Biochemist: The target is a hemerythrin-like domain-containing protein from Alphaproteobacteria: MPCIILLLQTQHSRLFEAAQTLTHAAGAGSETWPGDLYAFRHLLIRHDRMERDVFQRLDVSTDDGLSRVFDDVLASQPGLDASAVAAAARRMSRIIEVHADAQETDLFPDLIESYRDSLRHQLGDHYARIPADQIELGEPAGA

The starting nanobody, numbered sequentially along its chain, is: QVQLVESGGGLVQPGRSLRLSCAASGYISGIYYAAWYRQAPGKQRELVASIRFLGRTEYADSVKGRFTISRDNGKNTVYLQMNSLKPEDTAVYYCNVYSNSYWGQGTQVTVSS

The two are predicted to dock like this:
Amino acid sequence: MPCIILLLQTQHSRLFEAAQTLTHAAGAGSETWPGDLYAFRHLLIRHDRMERDVFQRLDVSTDDGLSRVFDDVLASQPGLDASAVAAAARRMSRIIEVHADAQETDLFPDLIESYRDSLRHQLGDHYARIPADQIELGEPAGA
Amino acid sequence: QVQLVESGGGLVQPGRSLRLSCAASGYISGIYYAAWYRQAPGKQRELVASIRFLGRTEYADSVKGRFTISRDNGKNTVYLQMNSLKPEDTAVYYCNVYSNSYWGQGTQVTVSS
Repeated sequence: MPCIILLLQTQHSRLFEAAQTLTHAAGAGSETWPGDLYAFRHLLIRHDRMERDVFQRLDVSTDDGLSRVFDDVLASQPGLDASAVAAAARRMSRIIEVHADAQETDLFPDLIESYRDSLRHQLGDHYARIPADQIELGEPAGA
Repeated sequence: QVQLVESGGGLVQPGRSLRLSCAASGYISGIYYAAWYRQAPGKQRELVASIRFLGRTEYADSVKGRFTISRDNGKNTVYLQMNSLKPEDTAVYYCNVYSNSYWGQGTQVTVSS
């Protein structure tokens, strides 16, 4: 049963991989890139919702969310063809690195010091039980 | 992708105060770590003050009791309140956000007797 910190770190790795997958697929004109775009955006929304809810419970300030940032990056492109999507995904890879490095280097160690291991695992168990499609509803699974 | 802009420097007489500001723009995850460094002519850049996520602060011995670091996460801004300024505080002051990454261009502080 992973603690909530490990779940968030795992999501950071998955987001980075999905951004790289989208960059490569769209850059190569692969027929998979529209599906990769959908999957990447879904992962961003899941991560943002889970992170915001968890951080609120831990009294941590929340940020703008990576899905909003991605929407802004896409809107700055002249269109939504494969070239524009590849460029946006490449930029998002760097933004995800900044997001992950900041939290994993400067935030998570302080959270580990501040909150007992049992609480962090209780939160991990709670969020691991929530089906991915229901995180956006904001309802606790144990209620 | 993060851009930092320092402001609030200037020329002041000894014993006076200045307040430096460091505003972050672009994507920022939250100010979990911030620091002020300074560099005087002919010297290496040195840490002046830092603040961590839960508000823990560290100060160089030469500024303890005179300088205060703070932040406003709602404005993505870090501050350095500098009281009882001395000529040896004369330097370019640099903001650093996130321990791995981002630096401002610097703001000159000159304390002239």

Structural biologist: All the structures and changes in binding described here are predictions, not measurements.

Biochemist: What does Y98L+S101Q do to the nanobody?

Structural biologist: Predicted binding is sharply reduced. In CDR3, Y98 rests against the target's A102, while S101 only grazes its D101. The mutant cannot be placed reliably; losing the aromatic ring may matter, but the two mutations are not separated. The starting design remains our reference.

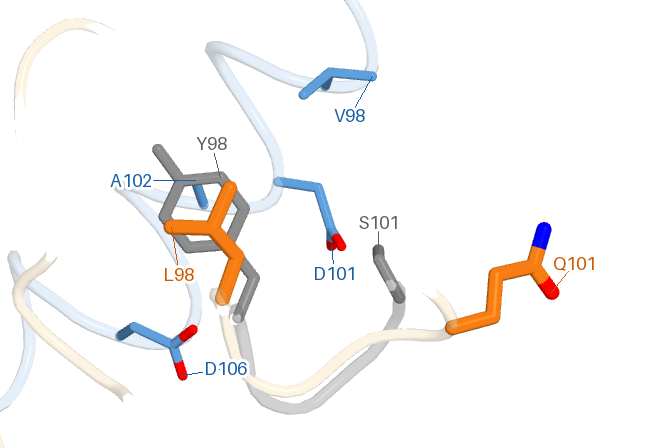
Y98L+S101Q overlaid on the reference pose, with old side chains gray, new ones orange and target residues V98, D101, A102 and D106 blue. In every panel, a dashed line is a polar contact in that particular model; only those that persist from model to model count as bonds in the text.

Biochemist: What about S29F+Y33I+S99R?

Structural biologist: That is computed to be strongly unfavorable. In the reference, Y33 lies against the target's D106, S99 hydrogen-bonds to it, and S29 makes only faint contacts. With no dependable pose for the mutant, the cause stays open.

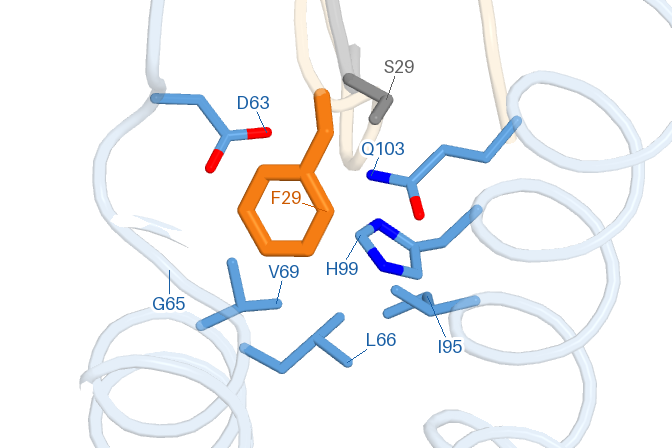
S29F near target residues D63, L66, V69 and H99.

Biochemist: And R56S alone?

Structural biologist: Predicted binding is reduced. R56, in CDR2, forms salt bridges with the target's D110 and E113. The mutant's placement is uncertain, but a short, neutral serine presumably gives up that attraction.

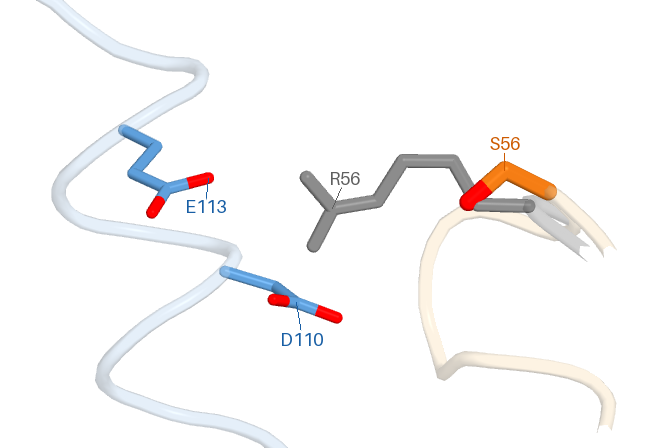
R56S overlaid on the reference pose, beside target residues D110 and E113.

Biochemist: How does S29G+F53S+S99R fare?

Structural biologist: Predicted binding is greatly improved, and this becomes the reference. S53 gives up phenylalanine's contacts with the target's V60 and L111 but hydrogen-bonds to its D110 through both backbone and side chain. R99 trades hydrogen bonds for a salt bridge with target D106, while G29 still makes little contact. Elsewhere, the binder's Y32 reaches target F55, R52 pairs with target E113, and Y98 bonds to the backbone of target D101. Polar partners seem to suit this acidic helix, though no single mutation can take the credit.

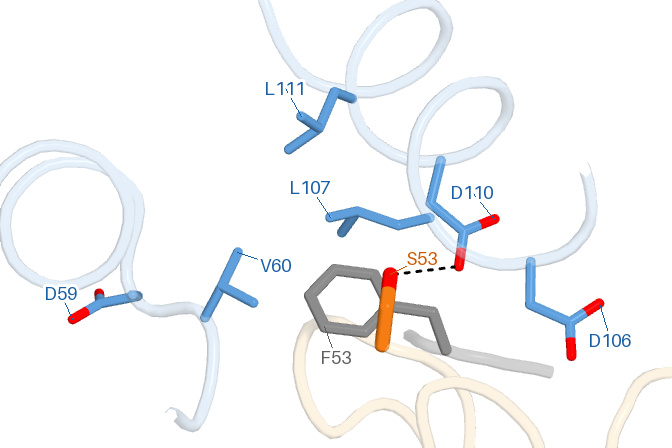
F53S with target residues V60, L107, D110 and L111.

Biochemist: What happens with Y98H?

Structural biologist: It is computed to be favorable and is carried forward. Tyrosine touches the target's D101, A102, T105 and D106; histidine keeps the A102 contact and bonds to D106 through its side chain instead of its backbone. The smaller ring may position a hydrogen-bond donor better.

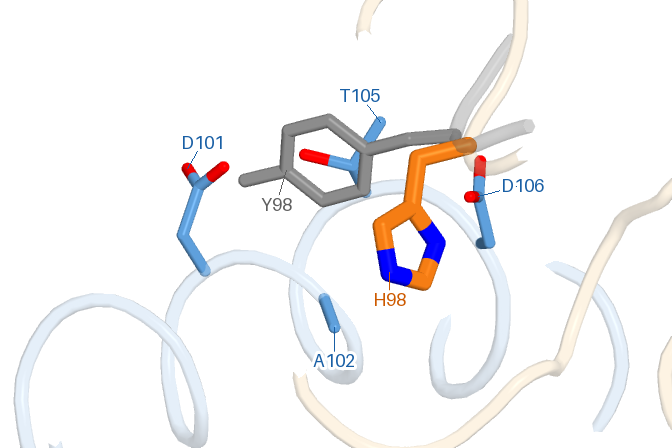
Y98H with target residues D101, A102, T105 and D106.

Biochemist: And Y33D+S53I+H98R?

Structural biologist: Predicted binding is heavily reduced. D33 brings a negative charge near the target's D106 and D110, and I53 reaches target V60 but loses the hydrogen bonds to D110. The binder's Y32 also leaves target F55 and V60. These costs apparently outweigh R98's new salt bridges with target D101 and D106.

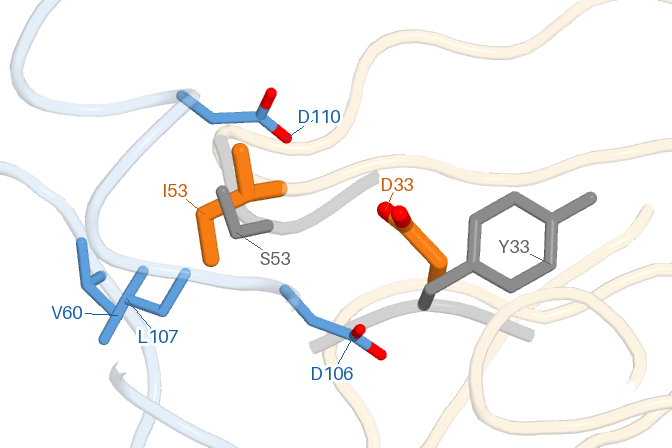
Y33D+S53I with target residues V60, D106, L107 and D110.

Biochemist: What comes of R52Y+L54F+R56G?

Structural biologist: This CDR2 mutant is computed to be very unfavorable. Y52 loses arginine's salt bridges with the target's D110 and E113, and G56 removes another positive charge, though one that by now only brushes E113. F54 spreads over the target's V60, L111 and Y115, among others, and the binder's R99 gains a bridge to target D110. The lost charges probably matter more than these gains.

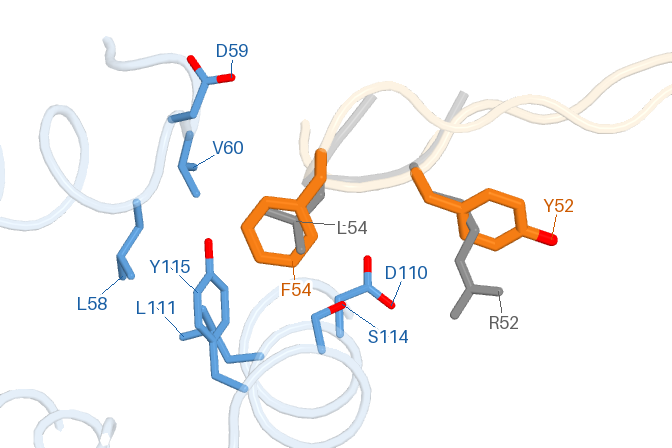
R52Y+L54F with target residues V60, D110, L111, S114 and Y115.

Biochemist: What does L54S do by itself?

Structural biologist: Predicted binding is reduced. Leucine leans on the target's Y115, whereas serine finds no lasting contact, suggesting that some nonpolar bulk is useful here.

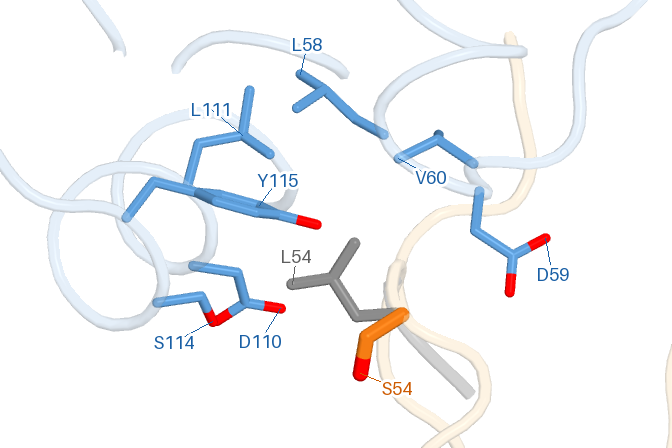
L54S with target residues V60, L111, S114 and Y115.

Biochemist: How about G29L?

Structural biologist: Predicted binding is essentially unchanged, so the reference stays. In CDR1, L29 settles against the target's L66, V69 and H99, but the binder's Y27 loses its own hold on V69 and H99. One set of contacts seems simply to replace another.

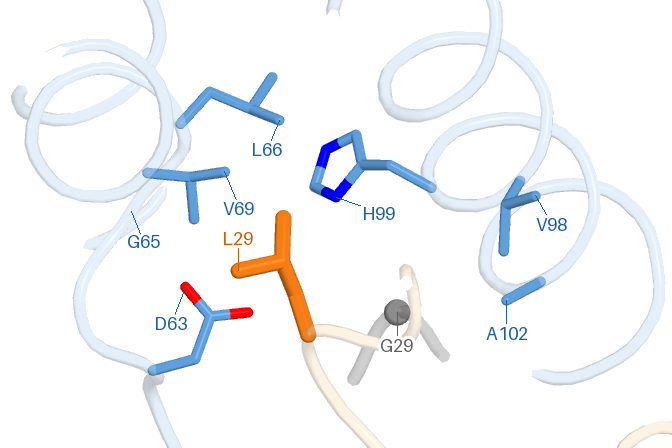
G29L with target residues D63, L66, V69 and H99.

Biochemist: And Y27S+R52H+S53A?

Structural biologist: The combination is computed to be unfavorable. S27 loses tyrosine's packing around the target's V69 and its hydrogen bond to target H99. H52 lacks the salt bridges to target D110 and E113, and A53 still touches D110 without bonding to it. The binder's Y32 also slips off target F55. Any of these losses could contribute.

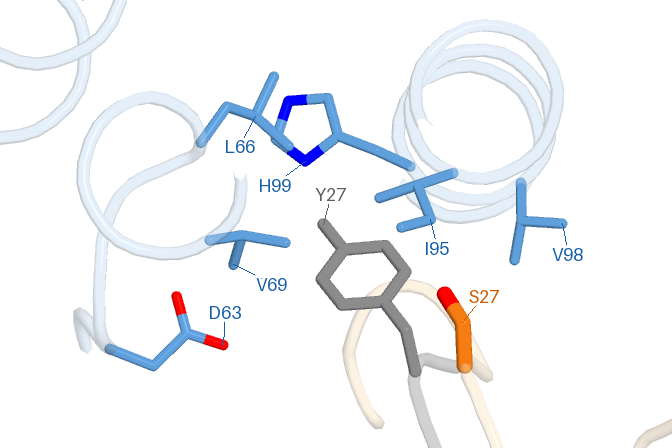
Y27S with target residues V69, I95, V98 and H99.

Biochemist: What is the effect of R99L?

Structural biologist: It leaves predicted binding about the same, and R99 stays. The salt bridge with the target's D106 gives way to a glancing contact, so that bridge appears dispensable in this setting.

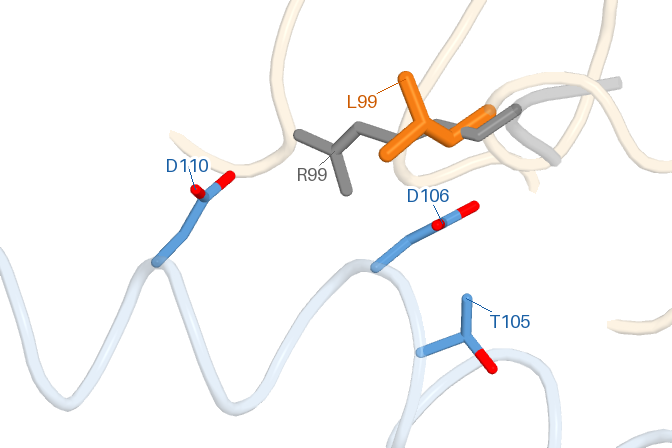
R99L with target residues T105, D106 and D110.

Biochemist: And Y33R?

Structural biologist: This is computed to be roughly neutral, and Y33 is kept. Arginine lies against the target's D106 as tyrosine does, without forming a salt bridge. A positive charge near an acid is evidently no guarantee of a gain.

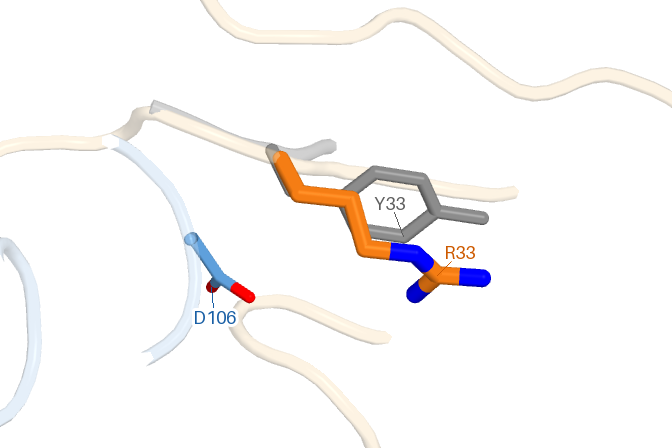
Y33R beside target residue D106.

Biochemist: How does Y27R+G29D turn out?

Structural biologist: Predicted binding is improved, making this the reference. R27 keeps contact with the target's V69 and forms a salt bridge with its D63, while D29 takes over the packing and hydrogen bond to target H99. The binder's R99 gains contacts with target T105 and D106. Together these seem to outweigh D29's closeness to the like-charged D63 and the separation of binder Y32 from target F55.

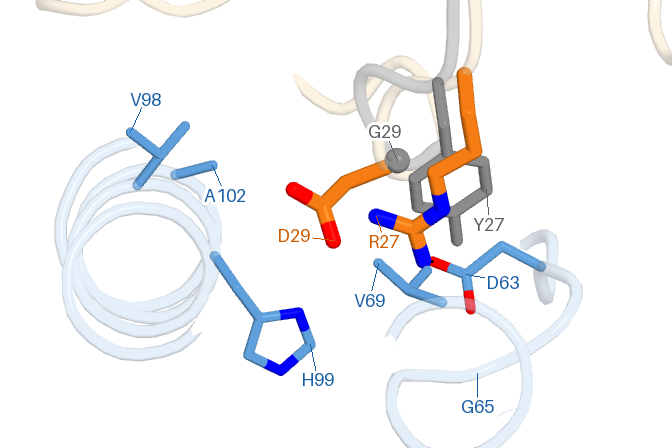
Y27R+G29D, with the earlier binder overlaid on the mutant's pose, near target residues D63, V69 and H99.

Biochemist: What about R52E+L54V+R99S?

Structural biologist: Predicted binding is greatly reduced, and no trustworthy pose emerges. In the reference, R52 pairs with the target's D110 and E113 and R99 with its D106, while L54 only skims the surface. Removing both positive charges and adding a negative one plausibly turns attraction into repulsion.

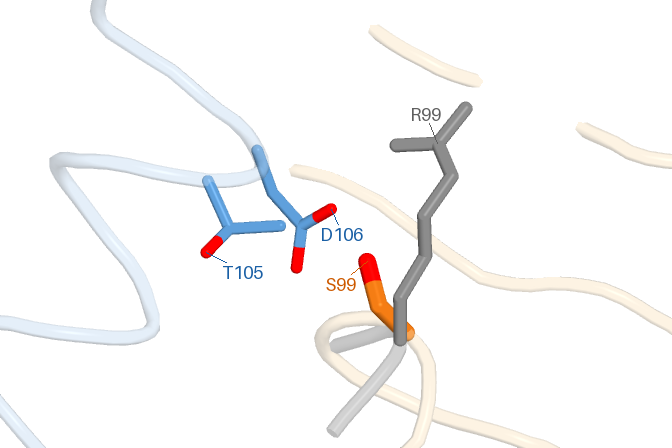
R99S overlaid on the reference pose, beside target residues T105 and D106.

Biochemist: What does D29G+S53L+N100R do?

Structural biologist: It is computed to be markedly unfavorable. G29 lets go of the target's H99, and L53 touches target V60 but loses the hydrogen bonds to target D110, much as isoleucine does. R100 replaces a hydrogen bond to target D101 with a salt bridge, while the binder's R99 leaves target T105. The new bridge apparently cannot cover the losses.

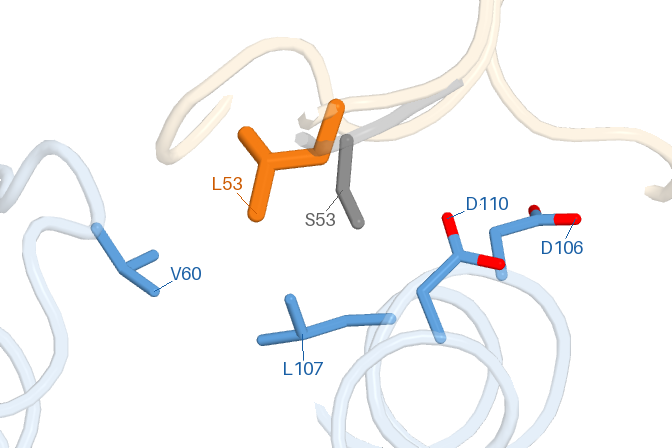
S53L with target residues V60, D106, L107 and D110.

Biochemist: And R27F+L54F+S101E?

Structural biologist: Predicted binding is sharply reduced. F27 cannot keep arginine's salt bridge with the target's D63, F54 enlarges a lightly engaged leucine, and E101 puts an acid where serine grazes target D101. Poorer charge matching may be responsible, but the mutant has no reliable pose to confirm it.

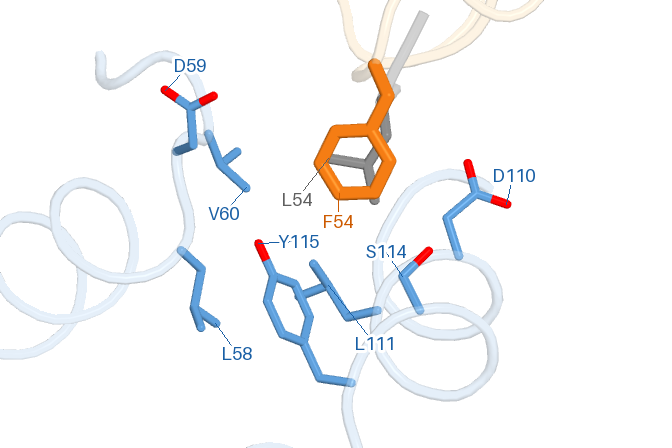
L54F overlaid on the reference pose, near target residues V60, D110, S114 and Y115.

Biochemist: Which design comes out best overall?

Structural biologist: The one carrying Y27R+S29D+F53S+Y98H+S99R relative to the start. Its predicted binding is greatly improved, and its interface is modelled with confidence. Its sequence is: QVQLVESGGGLVQPGRSLRLSCAASGRIDGIYYAAWYRQAPGKQRELVASIRSLGRTEYADSVKGRFTISRDNGKNTVYLQMNSLKPEDTAVYYCNVHRNSYWGQGTQVTVSS

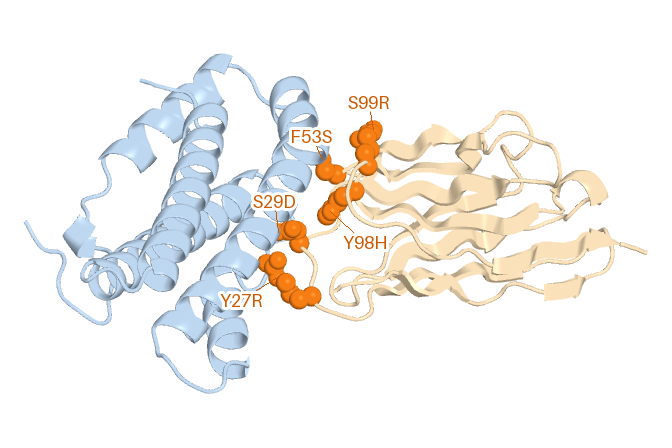
The whole final complex, with the target pale blue, the binder pale orange and side chains that differ from the start as orange spheres.

Biochemist: So what does this target want from a binder?

Structural biologist: The predictions favor hydrogen-bond donors and well-placed positive charges along the target's acidic helix, from D101 to E113. In CDR2, that means arginine at 52 for target D110 and E113, a small polar serine at 53, leucine at 54 and a retained arginine at 56. In CDR3, histidine is preferred at 98 against target A102, and N100 bonds to target D101. R99 pairs with target D106, though leucine does about as well in the one direct comparison.

In CDR1, Y32 lies across target A102, Q103, D106 and L107 but is never varied, and position 33 accepts tyrosine or arginine. R27 and D29 are favored as a pair, engaging target D63 and H99.

The predictions argue against serine at binder positions 54 or 56. Less certainly, because the evidence comes from combined mutations, they also discourage acids at 33, 52 or 101, bulky nonpolar residues at 53, and giving up R52.